A nanobody against a response regulator receiver domain

The starting design is a nanobody that sits across helices and adjoining loops of its target, a response regulator receiver domain-containing protein. All structures and mutation effects here come from computer prediction, not from measurement.

Target sequence: MKVAIVDDDPSVRKALARVLATEEVETSTFASGAEFLDSLTEQIPDCLMLDLQMPGMNGLDVQLALREAGFSTPVIIITANEDSSFVKRTLEAGAIACFAKPIDIRLLLETIQRTVAGNRTQRT

Starting nanobody: QLQLVESGGGLVQAGGSLRLSCTASGSGFLMGWFRQGPGKEREFVAYILVRNGSTYYADSVKGRFTISRDNAKNTLYLQMNSLKSEDTAVYYCAALYLVGGVRRVWGKGTRVTVSS

Co-folded model of the target and the binder:
């Protein structure tokens, strides 16, 4: 399972990558939305952890670009402001979860694991 | 099948300005400019998101270069101001588009030489 982490804060990228490594989750980290979108020529992640508040090309820009391009990649939003209209727009665009900073690591891991399990529950 | 043709390269003195154009036969969802200096690998310069015009720049060109797009003409521009000798490179237009998967298409490049 490969998770992409998009956040302009290098401390957040490093911390999240370390947490996911303890669960044997392979990660790719990106400092910007543009860098992430460019990487899609190489690989498509199984799940995207996406910071909402980034300079220039923000998380909503990235999410809408993915949707218009026809990607169904599960998106988990990370934000400093969970009660904003921005959050509502990301959920309407199809984000599967939204986490406020500082991130509850246990809940994050449960959400990622549920996303993988959900993808595998095609028995019905 | 998507074709990109750059133009506008040339010789310019340091501190000068130059505007590059890229005519596209179609559009992607992300368009931009890369460059390759002598003996260097191709490096990112700028991207523009086709949907809404959001932009992102490499740190080395921020504040000096401006990417823009004319939707009606399907033409991408790079306005380069305050040019430096380290901006000397072949400049490539690029587009990301979806055909079965995400593909990047390159133009043939246009040469920019900045003399001191």
């Amino acid at each position: 399972m490969k998770v992409a982490i998009v956040d302009d804060d290098p401390s957040v990228r490093k911390a999240l990558a370390r947490v996911l490594a303890t669960e044997e989750v392979e990660t790719s980290t990106f400092a910007s939305g543009a860098e992430f979108l460019d990487s899609l020529t190489e690989q498509i992640p199984d799940c995207l952890m996406l910071d909402l508040q980034m300079p220039g090309m923000n998380g909503l820009d990235v999410q809408l670009a993915l949707r218009e391009a026809g990607f169904s990649t599960p998106v988990i939003i990370i934000t400093a402001n969970e009660d904003s209209s921005f959050v509502k727009r990301t959920l309407e665009a199809g984000a599967i979860a939204c986490f406020a900073k500082p991130i509850d690591i246990r809940l994050l891991l449960e959400t990622i694991q549920r996303t993988v399990a959900g993808n595998r529950t095609q028995r019905t | 099948q998507l074709q990109l043709v750059e133009s506008g390269g040339g010789l310019v003195q340091a501190g000068g300005s130059l505007r590059l154009s890229c005519t596209a036969s179609g559009s992607g969802f992300l368009m931009g400019w890369f460059r390759q200096g002598p003996g260097k690998e191709r490096e990112f310069v700028a991207y523009i998101l086709v949907r809404n015009g959001s932009t992102y720049y490499a740190d080395s060109v921020k504040g000096r270069f401006t990417i823009s797009r004319d939707n009606a003409k399907n033409t991408l521009y790079l306005q380069m101001n305050s040019l430096k000798s380290e901006d000397t490179a072949v400049y490539y237009c690029a587009a990301l588009y979806l055909v079965g998967g995400v593909r990047r298409v390159w133009g043939k490049g246009t040469r920019v030489t900045v003399s001191s």

Numbering is sequential along each chain, not by an antibody scheme. The binder's CDR2 loop meets target Met57, Asp61 and Glu68, while CDR3 covers target Leu40, Thr41, Ala69 and Phe71. Binder Tyr47 and Arg104 converge on target Asp38. Every mutation is in the binder and is made on the reference, the best design so far.

Q: What does p.Leu30Met/p.Leu98Asn, in CDR1 and CDR3, do?

A: It is predicted to boost binding greatly and becomes the reference. Leu30 only grazes the target, whereas flexible Met30 settles against target Ala34, Leu37 and Met57. Asn98 trades leucine's packing on target Ala69 for a hydrogen bond to that residue's backbone. Either mutation, or both, could be responsible.

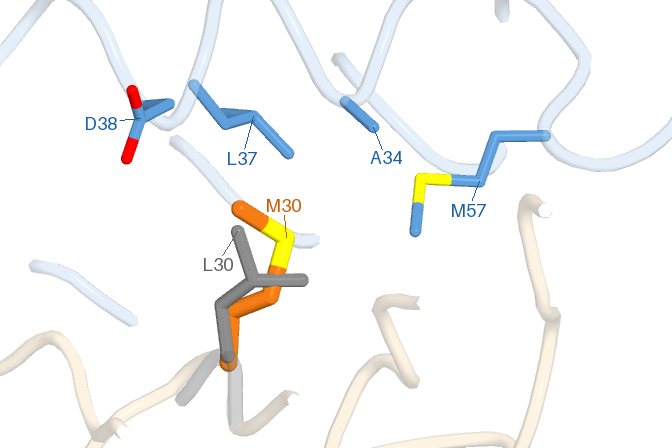
Here p.Leu30Met appears with the old side chain gray, the new one orange, and target Ala34, Leu37, Asp38 and Met57 blue. Throughout, dashed lines are the polar contacts of just the one model drawn; the text counts only contacts that most of the models share.

Q: How does p.Phe29Trp/p.Tyr47Leu fare?

A: It is predicted to diminish binding sharply, leaving no reliable pose. In the reference, Phe29 rests on target Ala69, while Tyr47 touches target Ala34 and hydrogen-bonds to Asp38. Enlarging one ring and removing the other may disturb both patches.

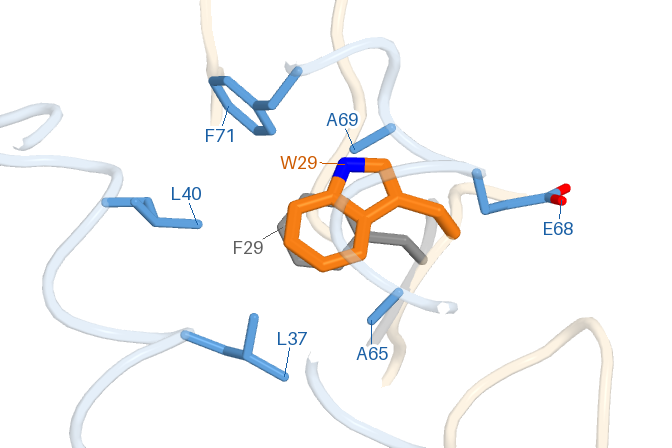
The p.Phe29Trp site, with target Leu37, Ala69 and Phe71.

Q: What about p.Val102Ile/p.Arg104Ser, both in CDR3?

A: Predicted binding is greatly diminished, and the binder's placement is uncertain. Serine cannot reproduce Arg104's salt bridge to target Asp38, and isoleucine adds bulk where Val102 meets target Leu40, Thr41 and Phe71. Their effects cannot be separated.

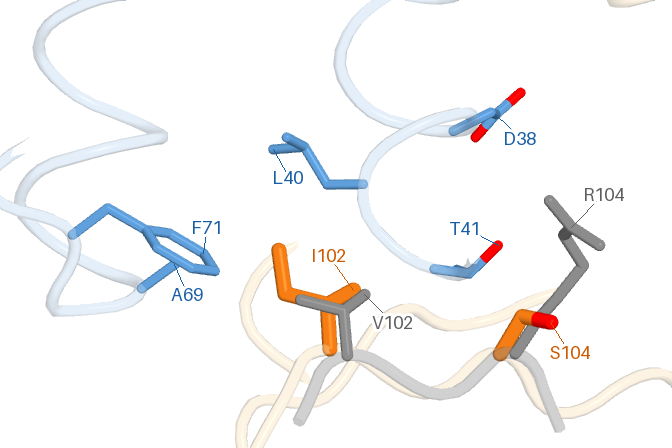
Mutations p.Val102Ile/p.Arg104Ser beside target Asp38, Leu40, Thr41 and Phe71.

Q: What follows from p.Asn98Asp?

A: It is predicted to diminish binding severely, with no trustworthy pose. Asn98's amide can donate a hydrogen bond to the backbone of target Ala69. Aspartate is similar in shape but negative and lacks that donor, a plausible cause.

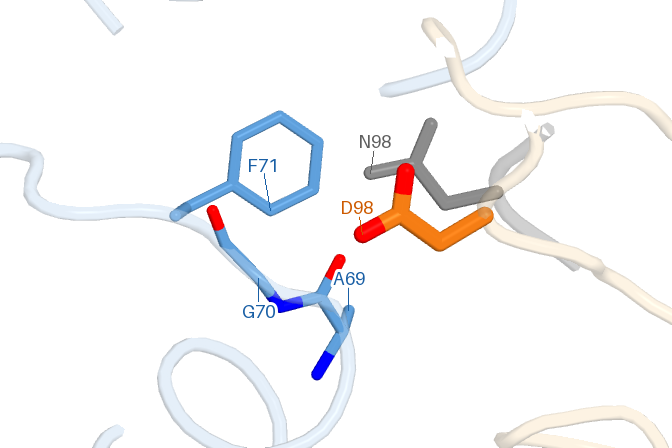
Mutation p.Asn98Asp overlaid on the reference pose, with target Ala69, Gly70 and Phe71.

Q: What does p.Tyr47Leu, just before CDR2, do alone?

A: It is predicted to diminish binding greatly. Leu47 loses the hydrogen bond and packing with target Asp38 and scarcely reaches Ala34. Binder Leu96 also loses target Asp38 and Thr41, suggesting that the tyrosine steadies this whole patch.

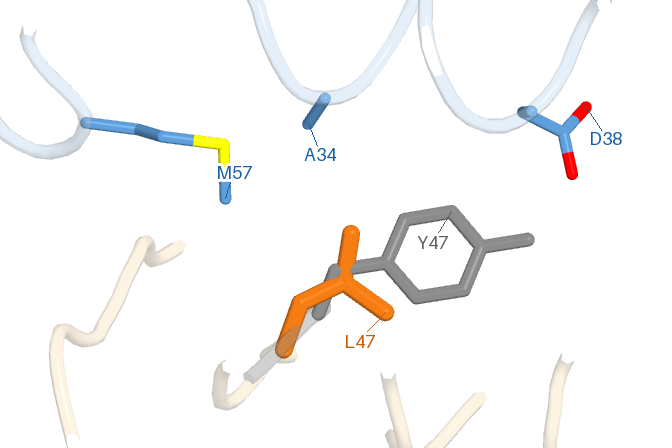
Mutation p.Tyr47Leu near target Ala34, Asp38 and Met57.

Q: And p.Arg104Tyr?

A: Modelled binding is sharply diminished, and no dependable pose emerges. Arg104 pairs with the charge of target Asp38 and hydrogen-bonds to its backbone and to Thr41. A rigid, neutral ring probably substitutes poorly for that flexible cation.

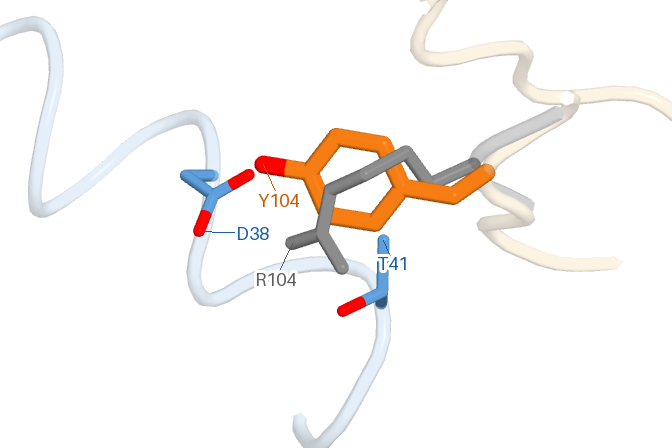
Mutation p.Arg104Tyr on the reference pose, with target Asp38 and Thr41.

Q: How does p.Val102Gln compare?

A: It is predicted to diminish binding. Gln102 keeps valine's contacts with target Leu40, Thr41 and Phe71 and adds Ile44, while binder Arg104 stops packing against target Thr41. A polar amide may suit this largely hydrophobic patch less well, despite reaching further.

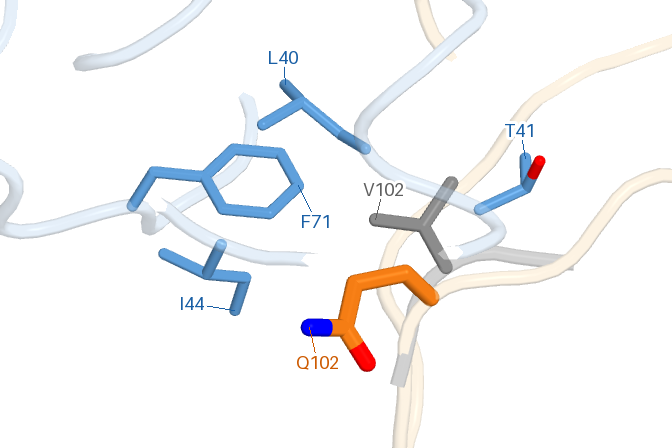
Mutation p.Val102Gln among target Leu40, Thr41, Ile44 and Phe71.

Q: What happens with p.Ser54Phe/p.Leu96His, in CDR2 and CDR3?

A: The pair is predicted to diminish binding. Phe54 exchanges a hydrogen bond to target Asp61 for packing against Met57 and Asp61. His96 does the reverse, giving up packing on target Asp38 and Thr41 to hydrogen-bond with Asp38. Either trade could carry the cost.

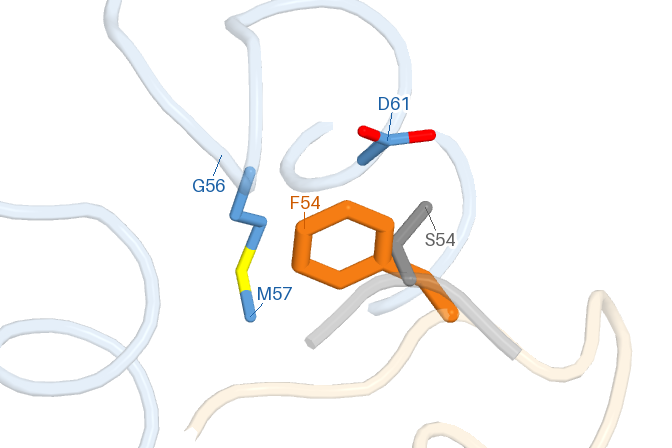
The p.Ser54Phe site, with target Gly56, Met57 and Asp61.

Q: What does p.Phe29Ser do in CDR1?

A: It is predicted to diminish binding heavily, and the pose is unresolved. Small, polar serine probably cannot replace the broad hydrophobic surface that Phe29 lays against target Ala69.

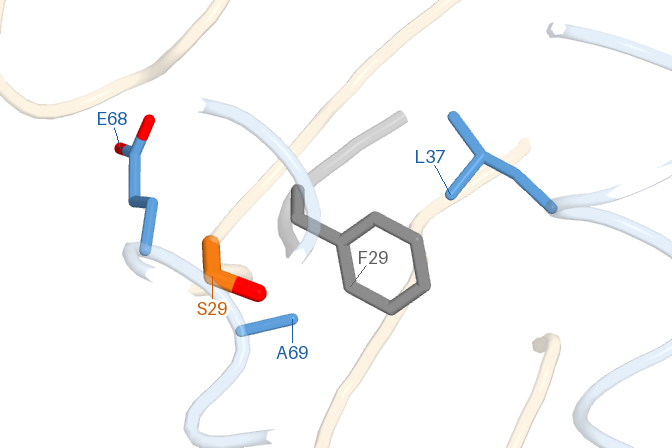
Mutation p.Phe29Ser near target Leu37, Glu68 and Ala69.

Q: And p.Leu49Trp, in CDR2?

A: Expected binding is greatly diminished, without a credible pose. Leu49 nestles against target Met57, Asp61 and Ala65, where tryptophan's double ring may not fit.

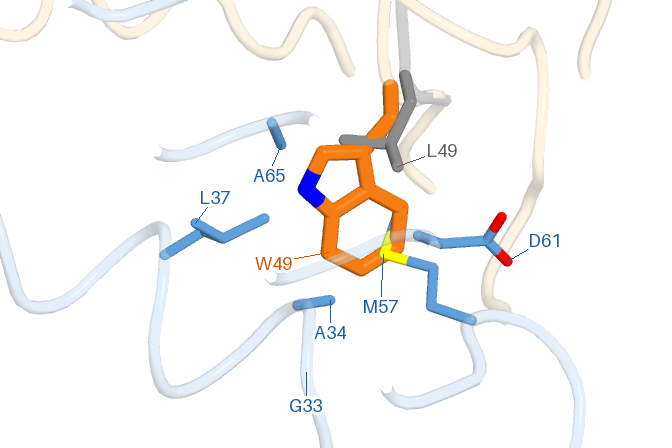
Mutation p.Leu49Trp on the reference pose, with target Met57, Asp61 and Ala65.

Q: What comes of p.Ser54Leu?

A: It is predicted to diminish binding sharply. Leu54 touches target Asp61 without serine's hydrogen bond, and binder Tyr47 and Leu49 lose some packing. The hydroxyl likely matters, though the contacts do not clearly explain why the double mutant containing Phe54 suffers less.

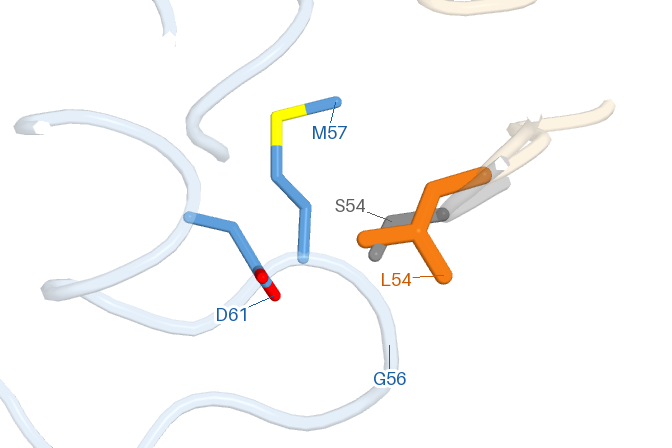
Mutation p.Ser54Leu beside target Gly56, Met57 and Asp61.

Q: How about p.Leu49Tyr/p.Arg104Tyr?

A: Together they are predicted to diminish binding greatly, with no settled placement. One tyrosine may crowd Leu49's niche by target Met57, while the other removes the charge facing target Asp38, a change already costly alone.

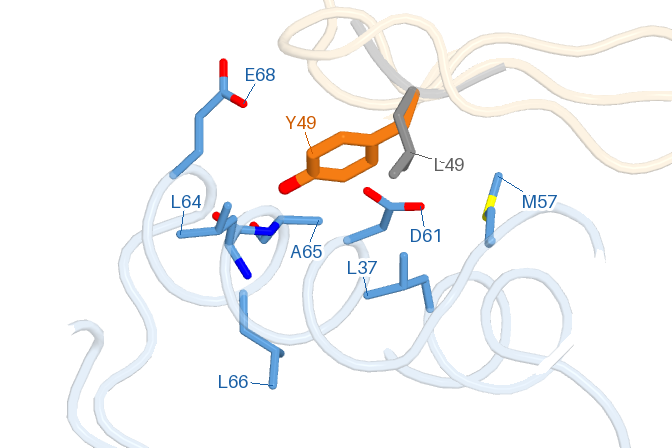
Mutation p.Leu49Tyr on the reference pose, with target Met57, Asp61, Ala65 and Glu68.

Q: What is the effect of p.Phe29Ala/p.Ser54Arg?

A: Computed binding is severely diminished, and the new contacts cannot be assigned. Both the ring against target Ala69 and the hydroxyl bonded to target Asp61 disappear, so either loss may contribute.

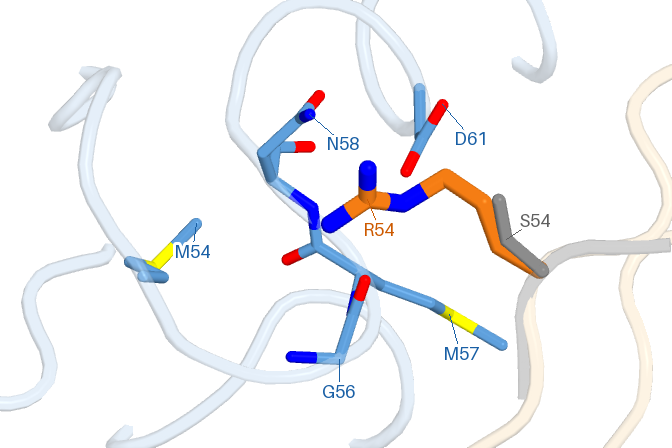
Mutation p.Ser54Arg on the reference pose, with target Met57, Asn58 and Asp61.

Q: Where does p.Met30Phe/p.Val102Tyr lead?

A: It is predicted to diminish binding greatly and yields no convincing pose. Met30 fits against target Ala34 and Leu37, and Val102 against target Leu40 and Phe71. Aromatic rings may overfill either site.

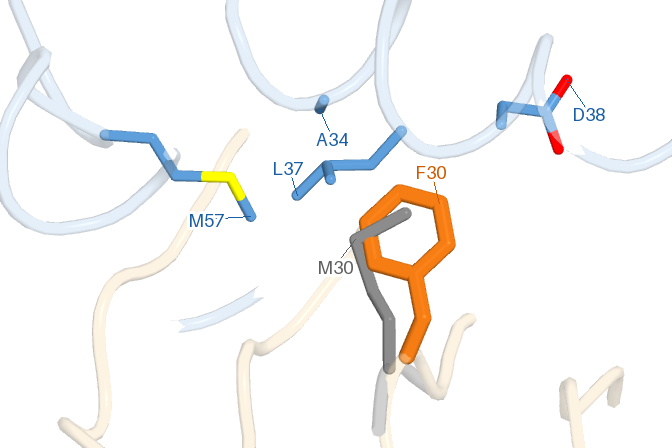
Mutation p.Met30Phe on the reference pose, with target Ala34, Leu37 and Met57.

Q: What does p.Asn98Arg/p.Arg104Lys do?

A: It is predicted to leave binding about unchanged, so the reference stays. Arg98 retains a hydrogen bond to the backbone of target Ala69, adds one to that of Gly70, and leans on Phe71. Lys104 keeps only the salt bridge to target Asp38. The essential chemistry seems preserved, although gains and losses could be cancelling.

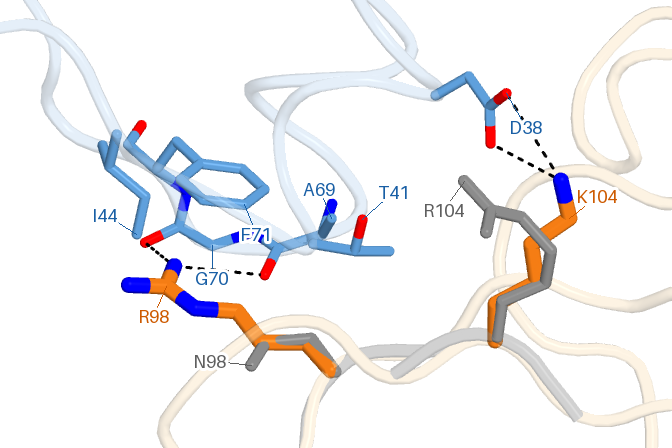
Mutations p.Asn98Arg/p.Arg104Lys with target Asp38, Ala69, Gly70 and Phe71.

Q: And p.Leu49Tyr by itself?

A: Predicted binding is sharply diminished, with the pose in doubt. As with tryptophan, the space leucine fills between target Met57, Asp61 and Ala65 appears too tight for a large ring.

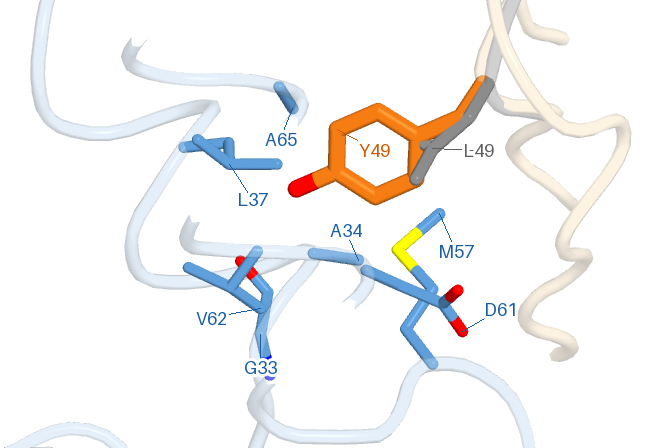
Mutation p.Leu49Tyr on the reference pose, with target Ala34, Met57, Asp61 and Ala65.

Q: How does p.Arg103Gln/p.Arg104Leu fare?

A: It is predicted to diminish binding. Position 103 merely brushes target Thr41 before and after. Leu104 loses the salt bridge to target Asp38, and binder Leu96 loses its packing. Position 104 is the likelier cause, but why the penalty is milder than with Tyr104 is unclear.

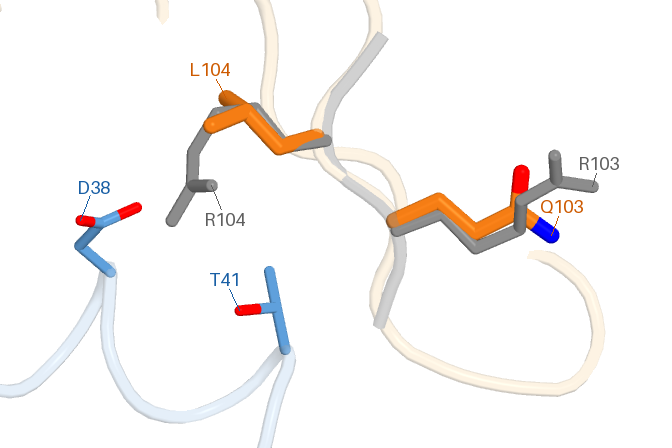
Mutations p.Arg103Gln/p.Arg104Leu near target Asp38 and Thr41.

Q: What about p.Arg104Asn?

A: It is predicted to diminish binding greatly. Asn104 hydrogen-bonds to target Asp38 but forms no salt bridge and no longer reaches Thr41. A short, neutral donor apparently cannot replace a long cation.

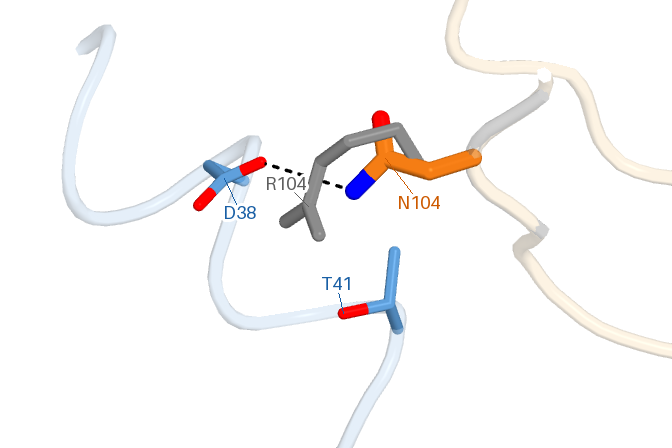
Mutation p.Arg104Asn beside target Asp38 and Thr41.

Q: What happens with p.Asn52Ala, in CDR2?

A: It is predicted to boost binding and becomes the reference. Ala52 rests against target Asp61 instead of hydrogen-bonding to it. Binder Met30 loses target Met57, and binder Arg104 keeps its salt bridge but sheds hydrogen bonds. These contacts do not explain the gain; perhaps a methyl group is easier to bury than an amide.

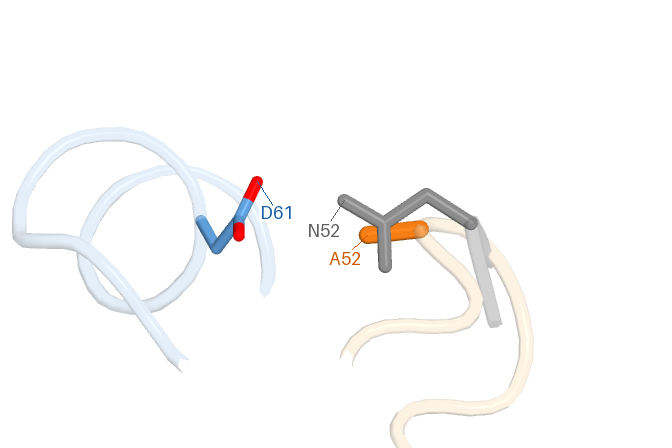
Mutation p.Asn52Ala next to target Asp61.

The best design overall carries p.Leu30Met/p.Asn52Ala/p.Leu98Asn, which together are predicted to boost binding greatly over the start.

Final nanobody: QLQLVESGGGLVQAGGSLRLSCTASGSGFMMGWFRQGPGKEREFVAYILVRAGSTYYADSVKGRFTISRDNAKNTLYLQMNSLKSEDTAVYYCAALYNVGGVRRVWGKGTRVTVSS

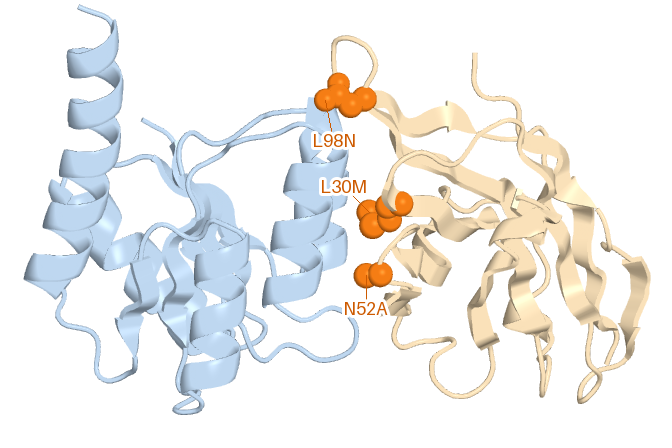
The whole final complex, with the target pale blue, the binder pale orange and the mutated side chains as orange spheres.

Around target Asp38, the predictions favor binder Tyr47 and a long, positive side chain at 104, with Leu96 packing alongside. For the target's hydrophobic surfaces, they favor binder Phe29, Met30, Leu49 and a compact, nonpolar Val102. The backbone of target Ala69 appears to want a hydrogen-bond donor at binder position 98, while target Asp61 suits small neighbours, binder Ala52 and the hydrogen-bonding Ser54.

The predictions argue against large rings at binder position 49, shrinking 29 or 47, an acid at 98, a polar amide at 102, and losing the hydroxyl at 54 or the charge at 104.